Scientist: The target is a bacterial CopC domain-containing protein. Where does our nanobody sit on it?

Colleague: Against a set of strands and their neighbouring loops. All structures and outcomes here are computed, not measured.

Scientist: Here are the sequences, each numbered sequentially rather than by an antibody scheme.

Target: MSENAAAAGDHMAMGGQAMGKERKGAPSMSLALKPAGPFAVGRSQAVALMLTDLATGKSMGPDDMAVAHTKKLHLLIIDGSLSDYQHIHPQYDPSKPGTWRFDFAPRFGRTYKVWADVTRPNGGQEYVGTEMVAGDQPAPKPSSAVATKAAADGLIFSLSFSGPLKVGQGAQGSIAIADGKTGQPFAGLQPIMGAFGHIVAFAGNWNSIEHVHPLGAEPTLETERGGPVIRFHIKPEQAGTLKLFAQIRANGRETIVPFTLTVQR

Starting binder: EVQLVESGGGVVQPGGSLRLSCAASGSVSSDYDMAWYRQAPGKQRELVALIFPNGRTISADSVKGRFTISRVNAKDTVYLQMNSLRPEDTALYYCYMLQMLPGDFDHYWGQGTLVTVSS

Predicted starting complex, target first:
């Protein structure tokens, strides 16, 4: 939508424009997604994925990517109401060079935005975006009501920041985890993707993904445990509603915890 | 299976024009991207221009305003109109197709056509 069009002046296929981070000039990759058939709510559908290095025309396999957060390729998928967030790791198909595959089960018959999070072996991380149409139902407007507490899997999560969130200013965020029955701090978080939590944030206008940087030491052993506080850094680039999802692992279960925030101008 | 047949390369003086074409034949679907890439001696292959099924295009900054990519879907053919040619445009020009299929992709490269810009 707006950010891509303003930056590049050209348009990629469904992928190149709608995407999280501000761009300068032409994108370095294109992202194509092809489902094997139509999507249906609640039904898993196979999807093929290809990333193409636009400078060379090379379709990108595992050797063209560095491991980040324990995986080479991450998909961050969300519908227009900012409520059906899914984080998926496609599998490479060695029988079809350059092709990756994943399964997707939409919770709504709506358009989803998909960002591929890719790090090159010698370079920085890039989000490459596209749309994936799972139906024609309109999405409700995302709620703007601030929500900094959530409950899941018997735990309570409380989000706070070092100060008010303002466009262009870095801030440190903290998520405190407590046992929901006893109120005691919970320090039993298990490792997930090389951290004790993976955090992503989407601007309320659905047009961008905001970078979130985890703080603290990274676990290297499955037996390490984290909490009772997860800390991170964020520098919001859009004013207004910000939807944040924290993906955690506890008691052998992964869960995604949503929060809603407001970013001041 | 798809085959790409390139034509239109040759020798031309600076400031001249050439038109490259690339015709796809075989099991061509209705859903594919087409592109021209080029590789000069000693350099990496680089994008020249890309055209999507809906007609949108992307061109490298080095050729904007001089080269125009177009397609004729009824013939499964893509063209590259090259105007105001410079010696720096000398390269082997390759046609590329990404064919999109339900749940899959196929991609194809042509063998290349040589463009030489010299007096």

What touches what?

Colleague: The binder's CDR3 lies across target Ala32, Lys34, Ala48 and Met50, with acidic side chains reaching Lys96 and Arg101. Its framework meets the target loop from Ala55 to Gly57.

Scientist: Each candidate is compared with the parent sequence, the best so far. Does the binder replacement H107Q bind better or worse?

Colleague: Better, by prediction, so it is carried forward. His107 only grazes target Ser59 and Pro97. In a shifted pose, glutamine hydrogen-bonds to the Pro97 backbone, which may explain the gain.

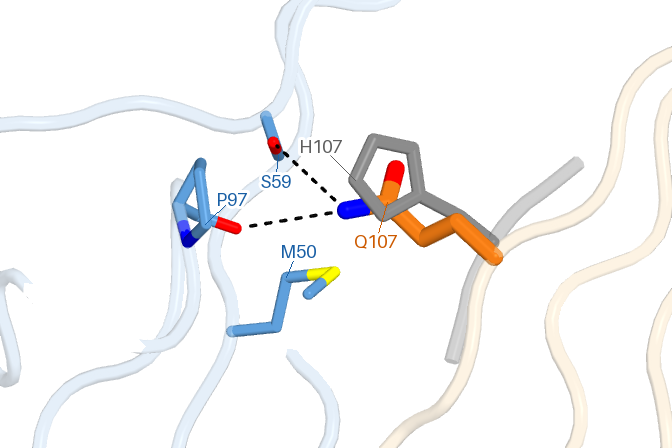
H107Q near target Met50, Ser59 and Pro97, with the old side chain gray, the new one orange and target residues blue. Each close-up shows one of several predicted models, with close polar atoms joined by dashes; the text counts only contacts that most of the models share.

Scientist: Does F105Y improve binding?

Colleague: No, predicted binding declines sharply. Phe105 nestles against target Ala32, Lys34, Ala48, Leu49 and Met50, whereas the tyrosine candidate finds no reliable pose. This largely nonpolar patch probably cannot accommodate the added hydroxyl.

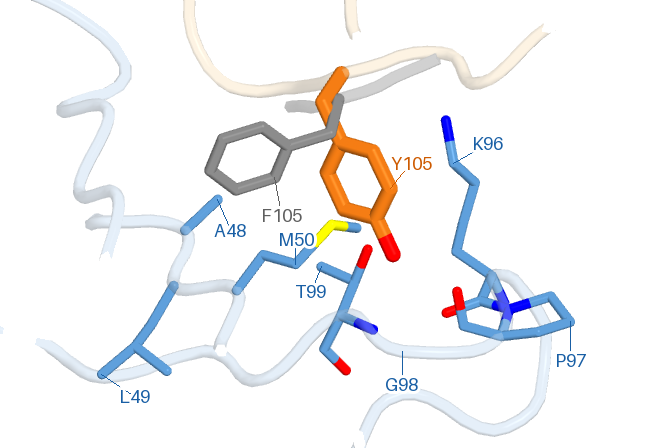
F105Y laid onto the parent's pose, near target Ala48, Leu49 and Met50.

Scientist: Is D104S expected to keep, gain or lose binding?

Colleague: It is likely to keep it, and the parent stays. Serine gives up aspartate's salt bridges to target Lys96 and Arg101. The pose shifts, breaking hydrogen bonds from binder Gly103 to Lys34 and Gln107 to Pro97. Perhaps in compensation, binder Tyr37 bonds to the target's Leu54 backbone and Phe105 reaches Leu33.

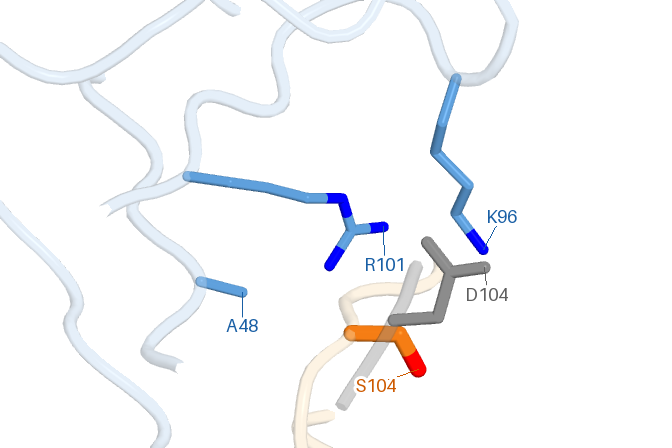
D104S beside target Ala48, Lys96 and Arg101.

Scientist: What does L98P do to affinity?

Colleague: It lowers predicted affinity greatly. Leu98 rests on target Met50, and with proline no dependable complex emerges. Proline is shorter and restricts the backbone, so it may both lose that contact and distort CDR3.

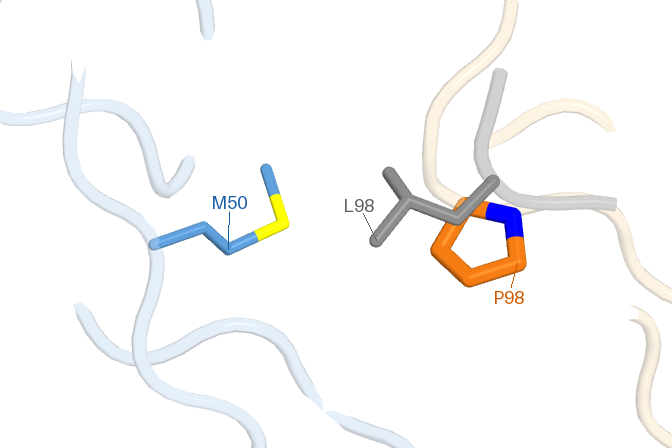
L98P laid onto the parent's pose, beside target Met50.

Scientist: Is F105W better or worse?

Colleague: Far worse in the prediction, with no trustworthy pose. Tryptophan is aromatic too, but likely too bulky for phenylalanine's place among target Ala32, Ala48 and Met50.

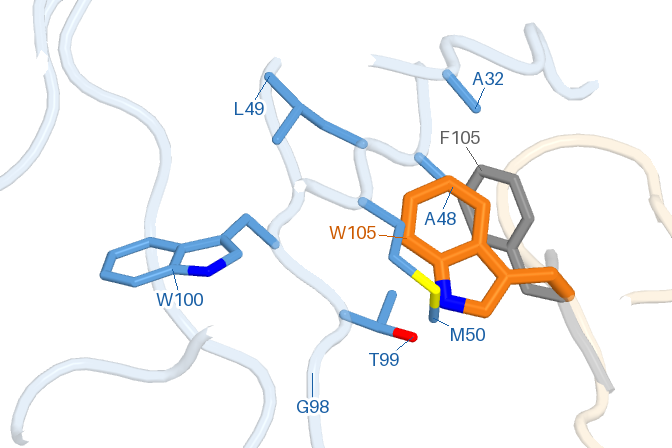
F105W laid onto the parent's pose, near target Ala32, Ala48, Met50 and Trp100.

Scientist: Does binding improve with D104E?

Colleague: Yes, predicted binding improves, making this the parent sequence. Glutamate keeps the salt bridges to target Lys96 and Arg101. The pose shifts with the same trades as for serine, and binder Trp109 also settles on target Gly57. The longer side chain plausibly allows that adjustment while keeping the charges paired.

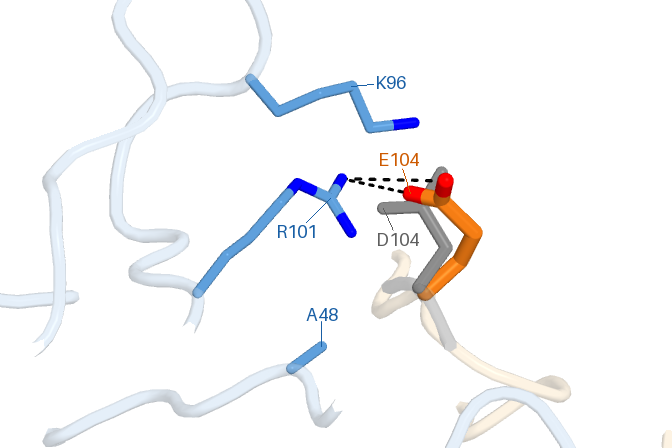
D104E beside target Ala48, Lys96 and Arg101.

Scientist: Should Q99N keep, gain or lose binding?

Colleague: It is likely to gain, and it is carried forward. Neither glutamine nor the shorter asparagine touches the target consistently, so the contacts don't explain why.

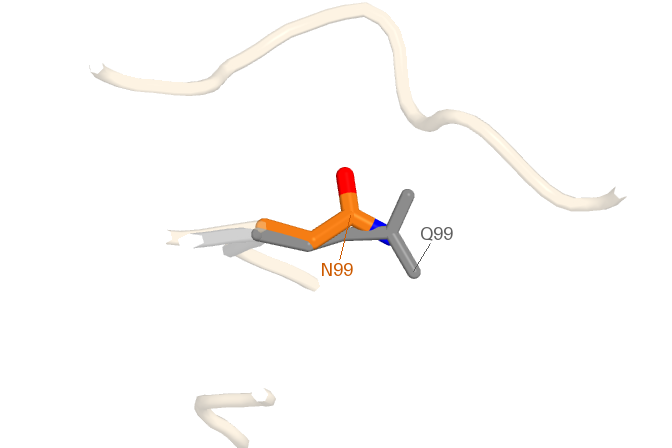
Q99N, with no target residue close enough to draw.

Scientist: How does N54Q affect affinity?

Colleague: It leaves predicted affinity about unchanged, so Asn54 stays. This CDR2 residue only brushes target Asp10, and glutamine makes no lasting contact, so little seems at stake.

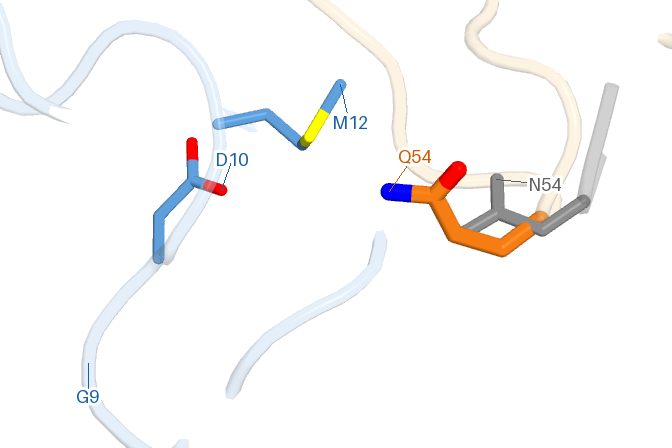
N54Q near target Gly9, Asp10 and Met12.

Scientist: Does Y96Q bind better or worse?

Colleague: Worse; predicted binding drops. Binder Tyr96 lightly touches target Thr52 and Gly57. Glutamine adds a hydrogen bond to the Gly57 backbone, but binder Leu47 loses its backbone bond to target Ala55. The new bond may not make up for that loss and the missing ring.

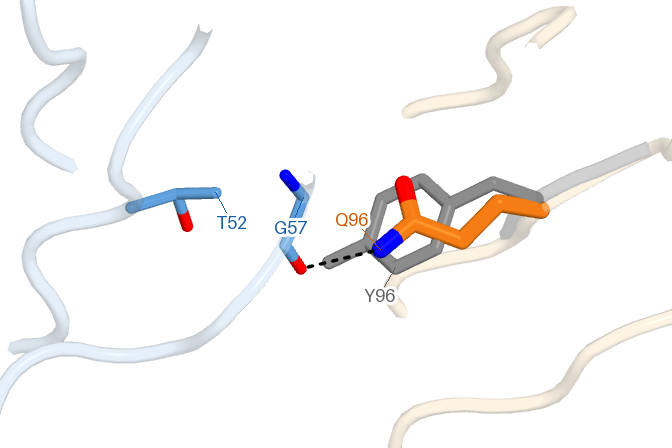
Y96Q beside target Thr52 and Gly57.

Scientist: Do D33N, L101V, G103I and Q107L together improve binding?

Colleague: Yes, predicted binding improves, and all four enter the parent sequence. Ile103 adds nonpolar contact with target Ala36, switches glycine's backbone pairing from Pro35 to Lys34, and keeps the bond to Arg101. Asn33 loses aspartate's hydrogen bond to target His11, while Val101, like leucine, only skims Lys34. Leu107 gives up glutamine's contact with target Met50 and its bond to Ser59.

Elsewhere, binder Tyr96 now rests on and hydrogen-bonds to target Gly57, while binder Arg45, Leu47 and Asp106 lose polar links to Thr56, Ala55 and Lys96. No single replacement can take the credit.

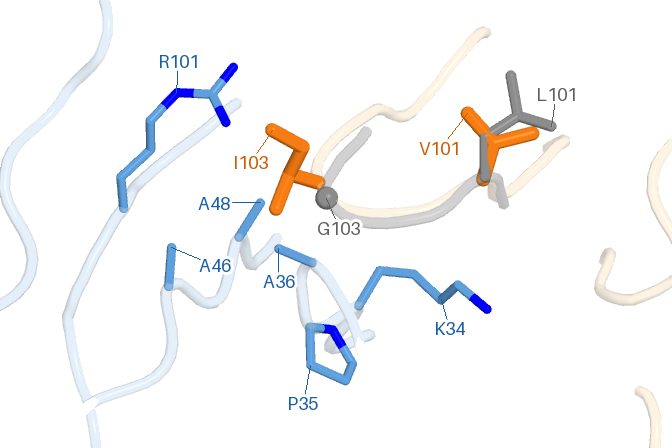
G103I and L101V near target Lys34, Pro35, Ala36 and Arg101.

Scientist: Would L107Q keep, gain or lose binding?

Colleague: It is likely to keep it, and leucine stays. Leucine grazes target Gly57 and Ser59. Glutamine bonds to the Gly57 backbone as binder Tyr96 loses its hold there, apparently an even exchange. That suggests Q107L contributes little to the preceding gain.

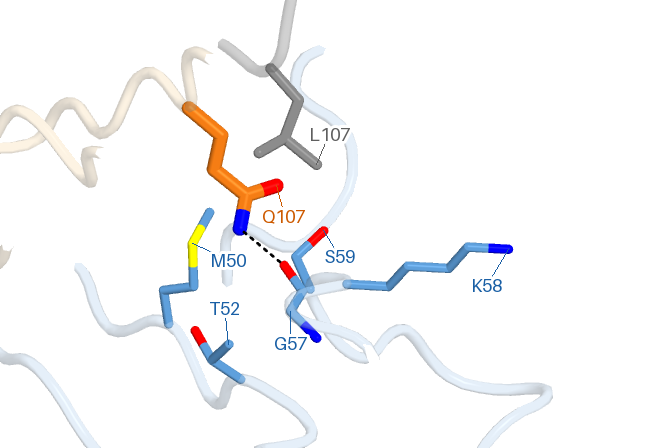
L107Q near target Met50, Gly57 and Ser59.

Scientist: What happens to affinity with L98K?

Colleague: Predicted affinity falls steeply, and no convincing pose remains. Lysine puts a charge where leucine meets target Met50. Together with the proline result, this suggests the position needs leucine's nonpolar fit.

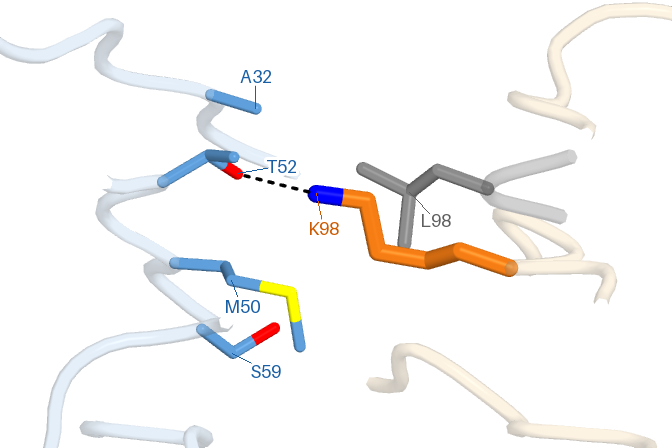
L98K laid onto the parent's pose, near target Ala32, Met50 and Thr52.

Scientist: Is P102F a better or worse binder?

Colleague: Worse, as modelled. Proline sits against target Ala36, but phenylalanine only brushes it and Lys34. Binder Met100 and Glu104 gain contact with target Ala32 and Lys96, yet Ile103 loses its backbone bond to Lys34 and Phe105 leaves Leu33. Proline's rigidity probably keeps the loop aligned.

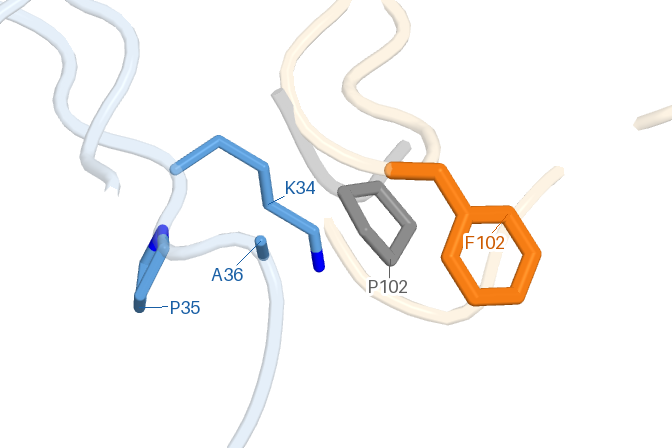
P102F beside target Lys34, Pro35 and Ala36.

Scientist: Does L107T improve binding?

Colleague: No, predicted binding is on a par, so the parent stays. Threonine loses leucine's faint contacts with target Gly57 and Ser59, and binder Tyr96 loses its hydrogen bond to Gly57. Neither seems essential.

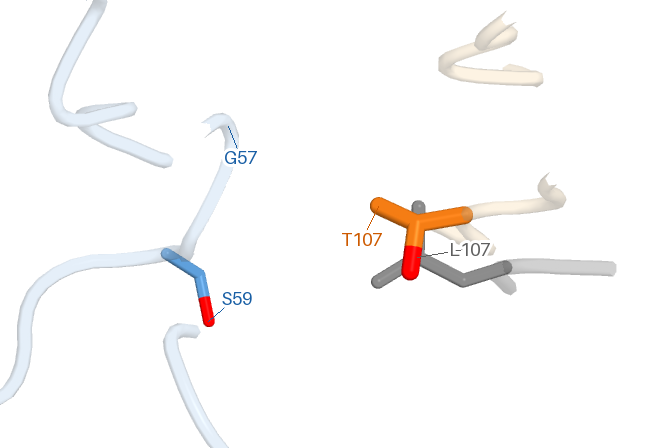
L107T near target Gly57 and Ser59.

Scientist: With F52L, R56D, Y96T and I103F combined, is binding kept, gained or lost?

Colleague: Much of it is likely lost. In the parent, binder Phe52 lies on target Ser30, Arg56 pairs with Glu3, Tyr96 holds Gly57 and Ile103 bonds to Lys34. Now the pose moves: Asp56 and Thr96 have no stable partners, Leu52 grazes target Lys149 and Ala150, and Phe103 meets Arg231, outside the original site. Aspartate could repel Glu3, but the blame can't be assigned to one replacement.

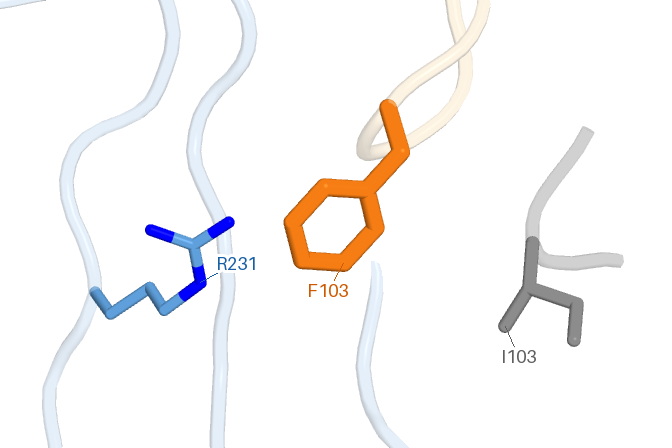
I103F near target Arg231, with the old binder laid onto the new pose.

Scientist: What do I58V, Y96R, E104S and F105I do to affinity?

Colleague: They lower predicted affinity greatly, leaving no credible pose. They alter the residues touching target Met1, Gly57, Lys96 and the patch around Met50, respectively. Losing Phe105 is a reasonable suspect, since serine at 104 is tolerated in an earlier parent, but this candidate doesn't isolate it.

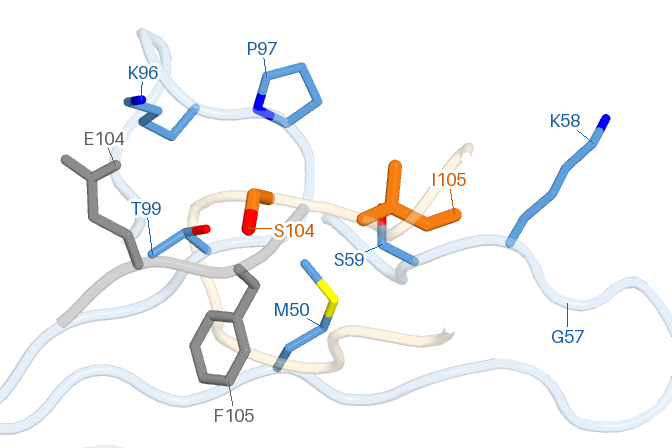
F105I and E104S laid onto the parent's pose, near target Met50, Lys96 and Pro97.

Scientist: Which design is best overall?

Colleague: The one carrying D33N, Q99N, L101V, G103I, D104E and H107L. It is predicted to bind far better than the start, with a confidently modelled interface.

Final binder: EVQLVESGGGVVQPGGSLRLSCAASGSVSSDYNMAWYRQAPGKQRELVALIFPNGRTISADSVKGRFTISRVNAKDTVYLQMNSLRPEDTALYYCYMLNMVPIEFDLYWGQGTLVTVSS

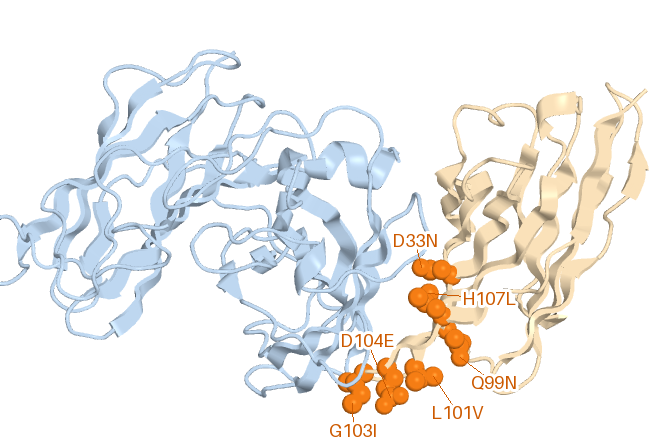
The final complex, target pale blue and binder pale orange, with side chains that differ from the start as orange spheres.

Scientist: So what does this target want from a binder?

Colleague: The predictions favor a nonpolar CDR3 core, with Phe105 on the target's strands around Ala32, Ala48 and Met50, and Leu98 against Met50. They favor proline at binder position 102 beside target Ala36, and glutamate at 104 facing Lys96. Ile103, whose backbone pairs with target Lys34, belongs to a favorable combination, though its own share is unknown.

Around that core, the best design sets binder Tyr37, Tyr96 and Trp109 against target Gly57, and pairs binder Asp31 and Arg56 with target Lys34 and Glu3. Asparagine is favored at binder position 99 for unclear reasons, while 54 tolerates glutamine and 107 accepts leucine, glutamine or threonine. The predictions argue against larger rings at 105, proline or lysine at 98, phenylalanine at 102 and glutamine at 96.